The target is a transglycosylase SLT domain-containing protein from Campylobacter fetus, possibly a single domain of it: MIDIFLYLILNYNLPKPHYLQDFKTIYTTMYNKSTSKAIFTYQASKKYSIDPKLLTILINSESSYKFTNHKLNFVKGLSGINEKIWNIPNTTVLEQIHAGAYVSKHYLDRSNGDVLKALYRYKGLSKKGLRQAKLVYKIYKGE

The starting binder is a nanobody: QVQLQESGGGLVQAGGSLRLSCAASGNNFKDYIMGWYRQAPGKEREFVAAITNFGLTGWADSVKGRFTISRDNAKNTVYLQMNSLKPEDTAVYYCASLDQKYWGQGTQVTVSS

Co-folded model of the target and the binder:
Amino acid sequence: MIDIFLYLILNYNLPKPHYLQDFKTIYTTMYNKSTSKAIFTYQASKKYSIDPKLLTILINSESSYKFTNHKLNFVKGLSGINEKIWNIPNTTVLEQIHAGAYVSKHYLDRSNGDVLKALYRYKGLSKKGLRQAKLVYKIYKGE
Amino acid sequence: QVQLQESGGGLVQAGGSLRLSCAASGNNFKDYIMGWYRQAPGKEREFVAAITNFGLTGWADSVKGRFTISRDNAKNTVYLQMNSLKPEDTAVYYCASLDQKYWGQGTQVTVSS
């Protein structure tokens, strides 16, 4: 328990770099805590200009930041990348998280920043995909 | 503003060990998440390891179990202990802040077969 909780106590009264708030948000939001994966999520969110909270919740919904068996055999990795659509690096943990940010940014741009539409495109344009997109969106908005 | 200077690079045989140091000058070092990156000839710079301002550590898959990162906030210094070195670890190693705003000049590590 010398993790983010102790960090907050020790730094309560000190000036902080802005990126520490993004790291805190990622780490506290992750379903399965991992410093490496939080670092990769921070880096990916900055590289692709994606809200770190949104990226974290999306990856939580795809894998909980740990190995998982996806129902579809062409869906792979921590970010649930559809490899029929995307020919991007998706092998290492860093690549898998970066792939999620890349695909999310693509769908956000195509959706003119409409987060729910972007999530629907990410999850798949089906009844199940819309249901999953609405669940992720509800968590993102804090509802 | 933070200035960073790496040291401890050199030539080492495969299977050997090396310890890199990153001395920071300037204010607020203790507030930064610090990391090591590396760049081999003809390749993109890649993340190696990082340590938070209160000691949590993370690392790239390629160095897991072989490299250990640590920090000494009293000395404004970050260390990278590199064990079981492989020729593939040959690169210039850079110390940097996690947001990549501050970079050192780099130190060469060469691992011979």

The site is largely helical and rich in nonpolar side chains. The binder meets target Y19, L20 and F23, the neighboring loop residue P17, and a surface formed by Y27, T35, S36, I39, F40, Y42 and Q43. Numbering is sequential along each chain and follows no antibody scheme. All structures and binding effects here are computed, and none has been measured.

Round 1 introduces F54Q in CDR2, where the phenylalanine has no consistent target contact. The variant probably binds far less strongly. It cannot be placed reliably on the target, a loss the original contacts do not explain.

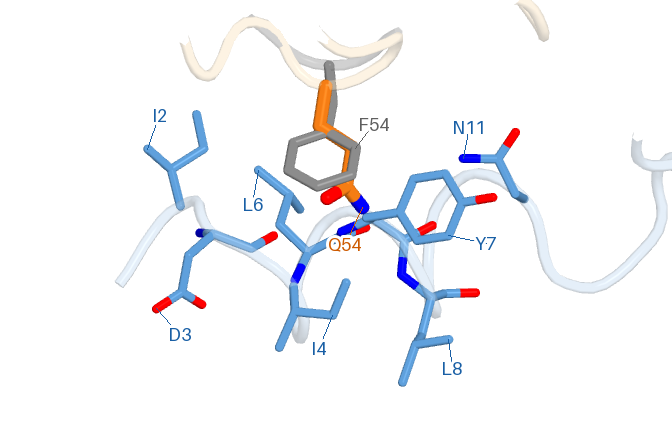
F54Q overlaid on the earlier pose near target I4, Y7 and L8, with the old side chain gray, the new one orange and target residues blue. These views use one predicted model apiece and draw its polar contacts as dashes; the text counts only contacts that most of the models share.

Round 2 tests I33F in CDR1. The isoleucine rests against target Y19, L20 and F23, and its backbone hydrogen-bonds to Y19. The predicted effect is strongly unfavorable. No dependable pose emerges, perhaps because a rigid ring fits poorly among these side chains.

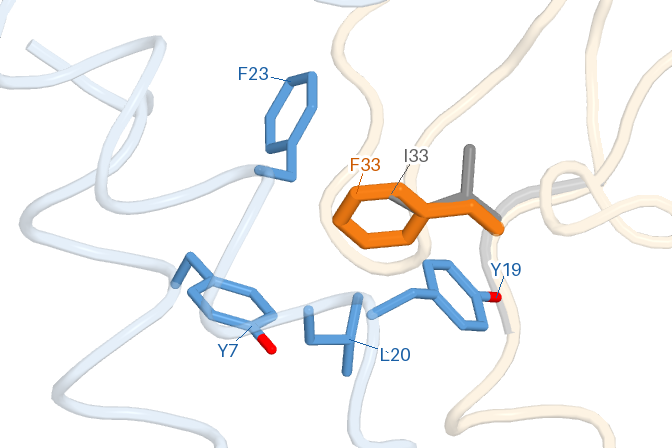
I33F overlaid on the earlier pose, with target Y19, L20 and F23.

Round 3 makes I33L at the same contact with target Y19, L20 and F23. Predicted affinity is severely compromised, and the binding mode becomes uncertain. Leucine matches isoleucine in size and hydrophobicity but branches farther from the backbone, so shape appears to matter here.

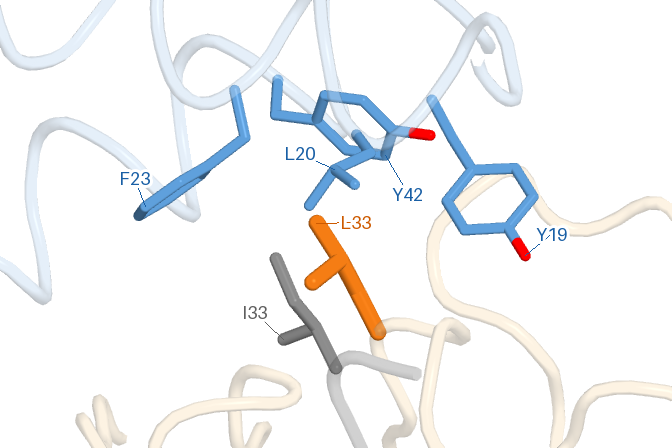
I33L with target Y19, L20, F23 and Y42.

In round 4, the binder is altered by I33L/F54T, at the Y19 contact and the CDR2 position that lacks a steady partner. Its modelled grip is greatly loosened, with no settled pose. I33L does this alone, so the effect of T54 is unknown.

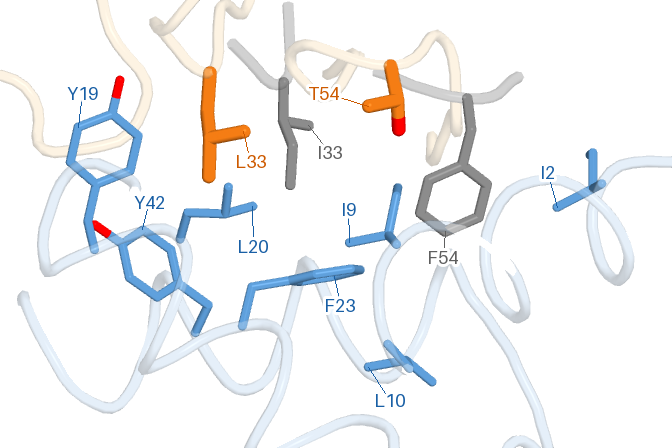
I33L/F54T with target residues including Y19, L20 and F23.

Round 5 combines D31W/T57D. D31 in CDR1 lies against target P17, while T57 in CDR2 only grazes T35. Predicted binding suffers badly, and the complex is poorly defined. Either bulk near the target loop or the new charge at 57 could be responsible.

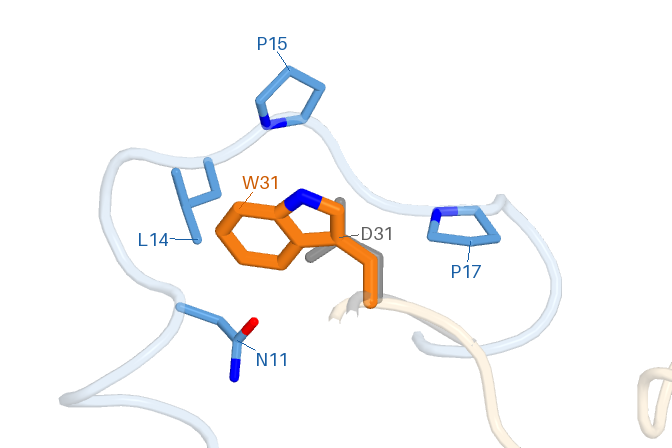
D31W overlaid on the earlier pose, with target L14, P15 and P17.

Round 6 applies D99T to a CDR3 aspartate that contacts target Y19. With this mutation, expected binding goes down sharply, and no trustworthy pose remains. The aspartate may support the shape of CDR3, though its contact alone does not show this.

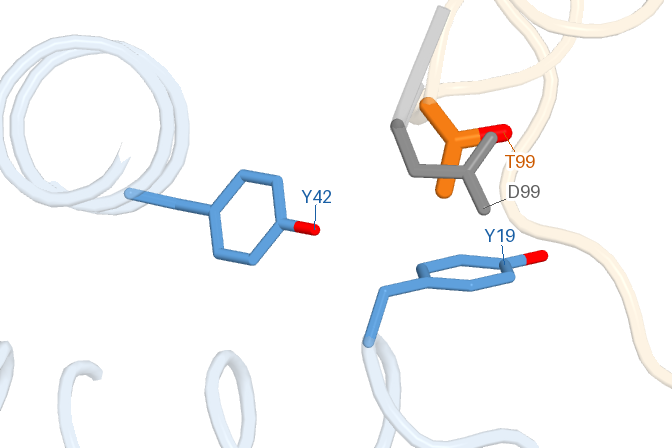
D99T with target Y19 and Y42.

Round 7 pairs Y32E/D99V. Y32 in CDR1 touches target P17 and Y19, and D99 also touches Y19. The variant probably binds much less strongly. Its placement is unresolved, plausibly because it gives up both a ring against proline and the aspartate, but the two effects cannot be separated.

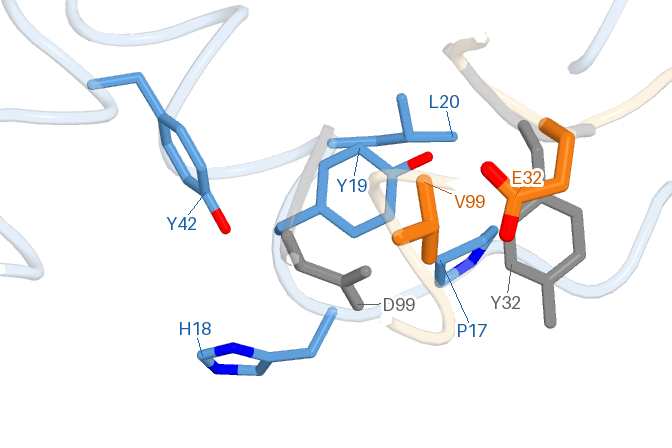
Y32E/D99V overlaid on the earlier pose, with target P17, H18 and Y19.

Round 8 makes F54W, again replacing the phenylalanine that has no stable partner. The computed effect on binding is about neutral, and the starting design remains the current lead. W54 reaches target F23 without clear benefit. Set beside F54Q, this suggests that the position prefers an aromatic side chain.

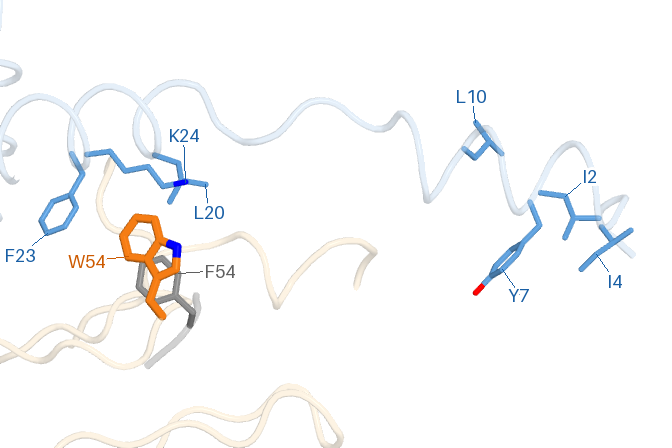
F54W with target residues including L20, F23 and K24.

Round 9 tests D31N/F54W, combining that mutation with a change to the aspartate beside target P17. Predicted affinity is improved, and this variant becomes the current lead. N31 contacts target K16, W54 contacts F23, and binder N28 gains a hydrogen bond to the backbone of target P15. Since F54W alone is neutral, D31N appears to make the difference, at least alongside W54. The neutral amide may let CDR1 settle against the target loop.

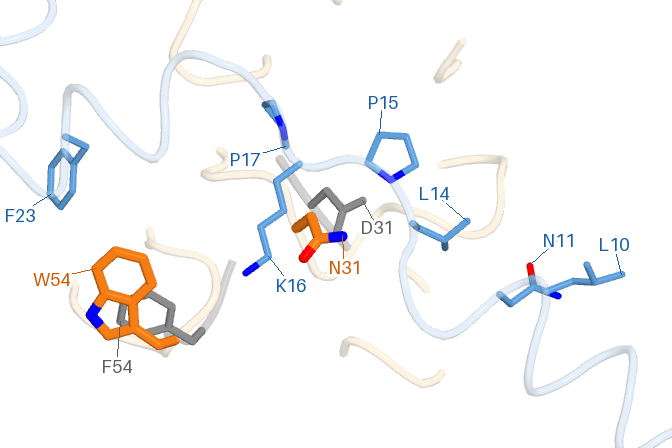
D31N/F54W with target P15, K16, P17 and F23.

In round 10, the current lead is altered by L98Q in CDR3, where leucine lies against target Y19 and Y42. Its predicted grip is much weakened, and no convincing pose is found. A polar amide is probably a poor substitute for a hydrocarbon against these two rings.

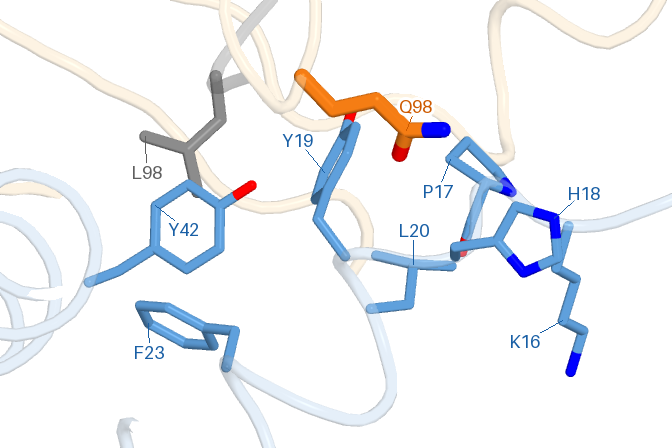
L98Q overlaid on the earlier pose, with target Y19, F23 and Y42.

Round 11 introduces N53I in CDR2, where asparagine only brushes target L20. Modelled binding improves, and the mutation joins D31N/F54W in the current lead. I53 makes a fuller contact with L20, likely because its nonpolar side chain complements leucine better than an amide does.

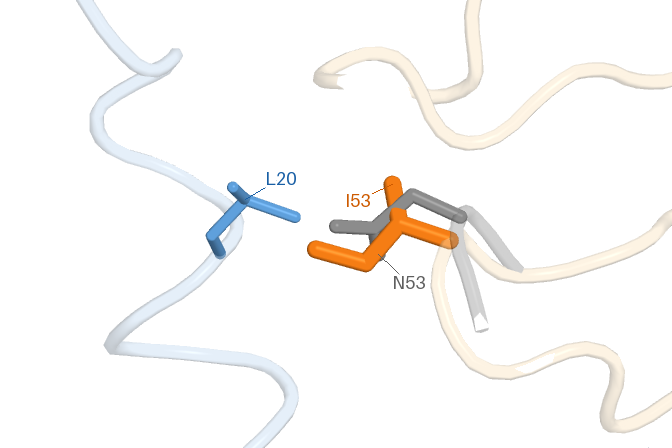
N53I with target L20.

Round 12 makes L56Y in CDR2, replacing a leucine that touches target Y27 and T35. Expected binding goes down. Y56 keeps the T35 contact but loses Y27, suggesting that the longer, flat side chain cannot fit against both.

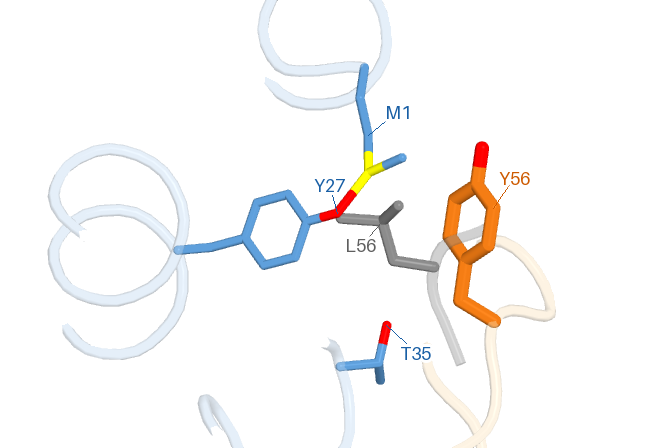
L56Y with target Y27 and T35.

Round 13 combines L56I/G58R, changing that leucine and a CDR2 glycine in light contact with target T35, S36 and I39. The variant probably binds far less strongly, and its pose is uncertain. Arginine may need more room than position 58 offers, although the altered branching at 56 could also contribute.

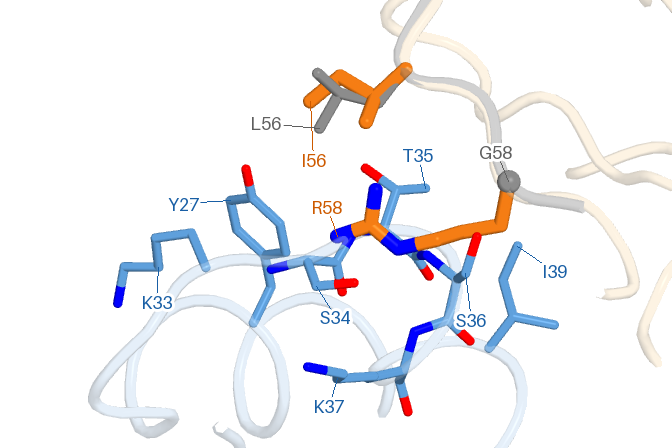
L56I/G58R overlaid on the earlier pose, with target Y27, T35, S36 and I39.

Round 14 tests Y32H/A50G. Y32 rests on target P17, and A50 in CDR2 just reaches I39. The predicted effect is highly unfavorable, with no reliable arrangement of the complex. Both mutations reduce nonpolar surface, which may be the cause, but neither is tested alone.

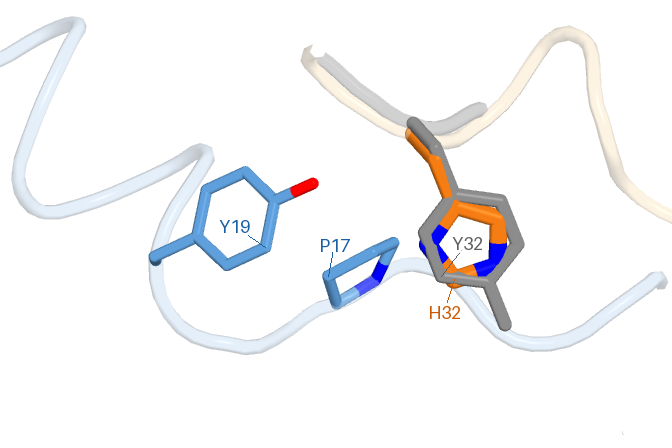
Y32H overlaid on the earlier pose, with target P17 and Y19.

Round 15 pairs A50F/T52M in CDR2, at the slight contact with target I39 and a threonine lying against F23. Computed affinity is heavily compromised, and the binder has no well-defined placement. Either larger side chain might crowd the interface.

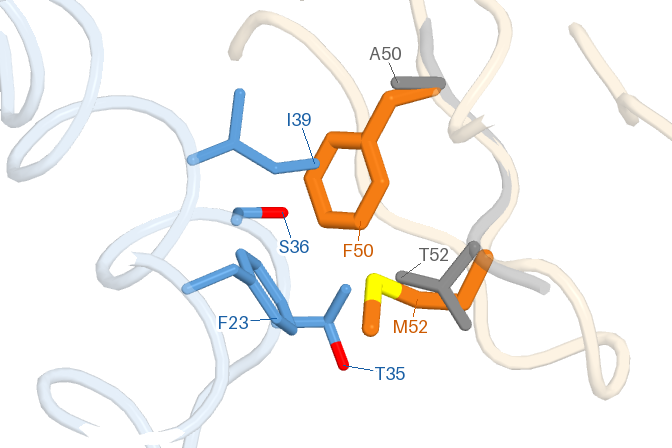
A50F/T52M overlaid on the earlier pose, with target F23 and I39.

In round 16, I33F is applied to the current lead, whose isoleucine still meets target Y19, L20 and F23. The modelled grip is greatly loosened. This time a pose persists, and F33 keeps those contacts and the backbone hydrogen bond. Binder L98 gains target Q43 while binder L56 loses Y27, so the ring may shift the binder, though these changes hardly account for so large a drop.

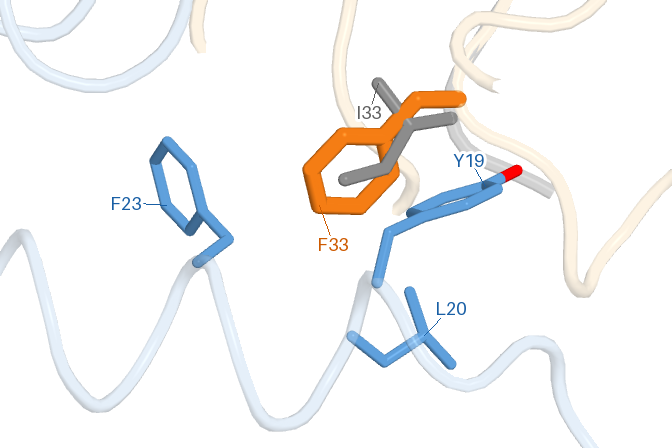
I33F with target Y19, L20 and F23.

Round 17 introduces L56P/G58V, at the leucine touching target Y27 and T35 and the glycine skimming T35, S36 and I39. Predicted binding suffers severely, with no credible pose. Proline could distort the CDR2 backbone, or valine could crowd the space around glycine.

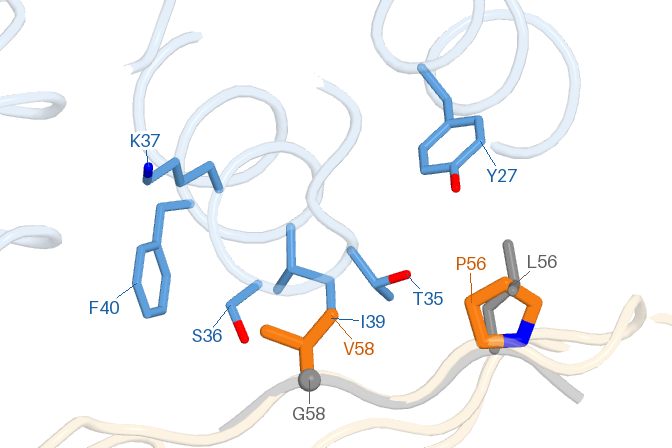
L56P/G58V overlaid on the earlier pose, with target Y27, T35, S36 and I39.

Round 18 makes N31F/I53N, replacing the residues that touch target K16 and L20, respectively. Expected binding goes down steeply, and the pose is unresolved. Restoring N53 presumably forfeits the closer L20 contact, but the round 9 design holds its pose with N53 and differs only at position 31. This implicates F31, which may be too bulky beside the target loop.

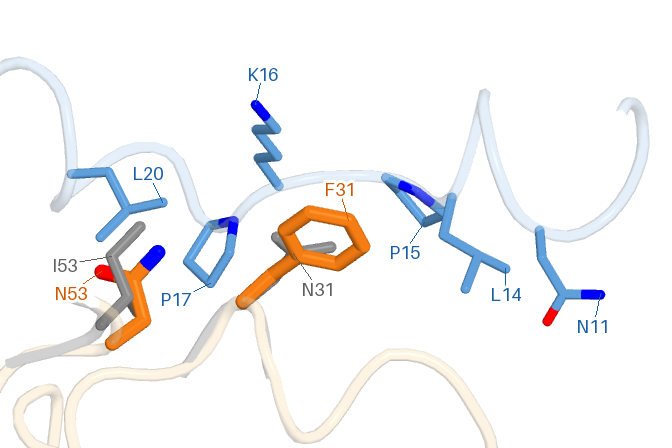
N31F/I53N overlaid on the earlier pose, with target K16, P17 and L20.

The best design overall carries D31N/N53I/F54W and is predicted to bind far better than the start: QVQLQESGGGLVQAGGSLRLSCAASGNNFKNYIMGWYRQAPGKEREFVAAITIWGLTGWADSVKGRFTISRDNAKNTVYLQMNSLKPEDTAVYYCASLDQKYWGQGTQVTVSS

Its interface is modelled with confidence. Besides the contacts gained above, binder N27 and N28 touch target L14, W54 also reaches K24, and framework D61 hydrogen-bonds to the backbone of target V93.

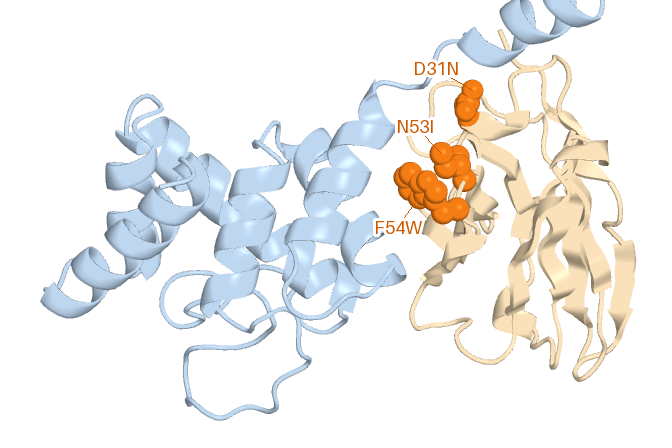
The final complex, with the target pale blue, the binder pale orange and side chains that differ from the start as orange spheres.

The predictions favor a binder that covers target Y19, L20 and F23 with well-fitted hydrophobic side chains: isoleucine at 33 and 53, an aromatic residue at 54, and leucine at 98, which also reaches Y42. Leucine at 56 spans Y27 and T35, and D99 is best retained beside Y19. At the target loop, the preference is for a small neutral amide at 31, seen together with W54. Binder Y37, F47 and W59 contact target Q43, I39/F40 and S36, respectively, but remain untested.

The predictions disfavor leucine or phenylalanine at 33, glutamine at 54 or 98, threonine at 99, tyrosine at 56 and large aromatics at 31. Keeping Y32, A50, T52, T57 and G58 also looks prudent, although that evidence comes only from paired mutations.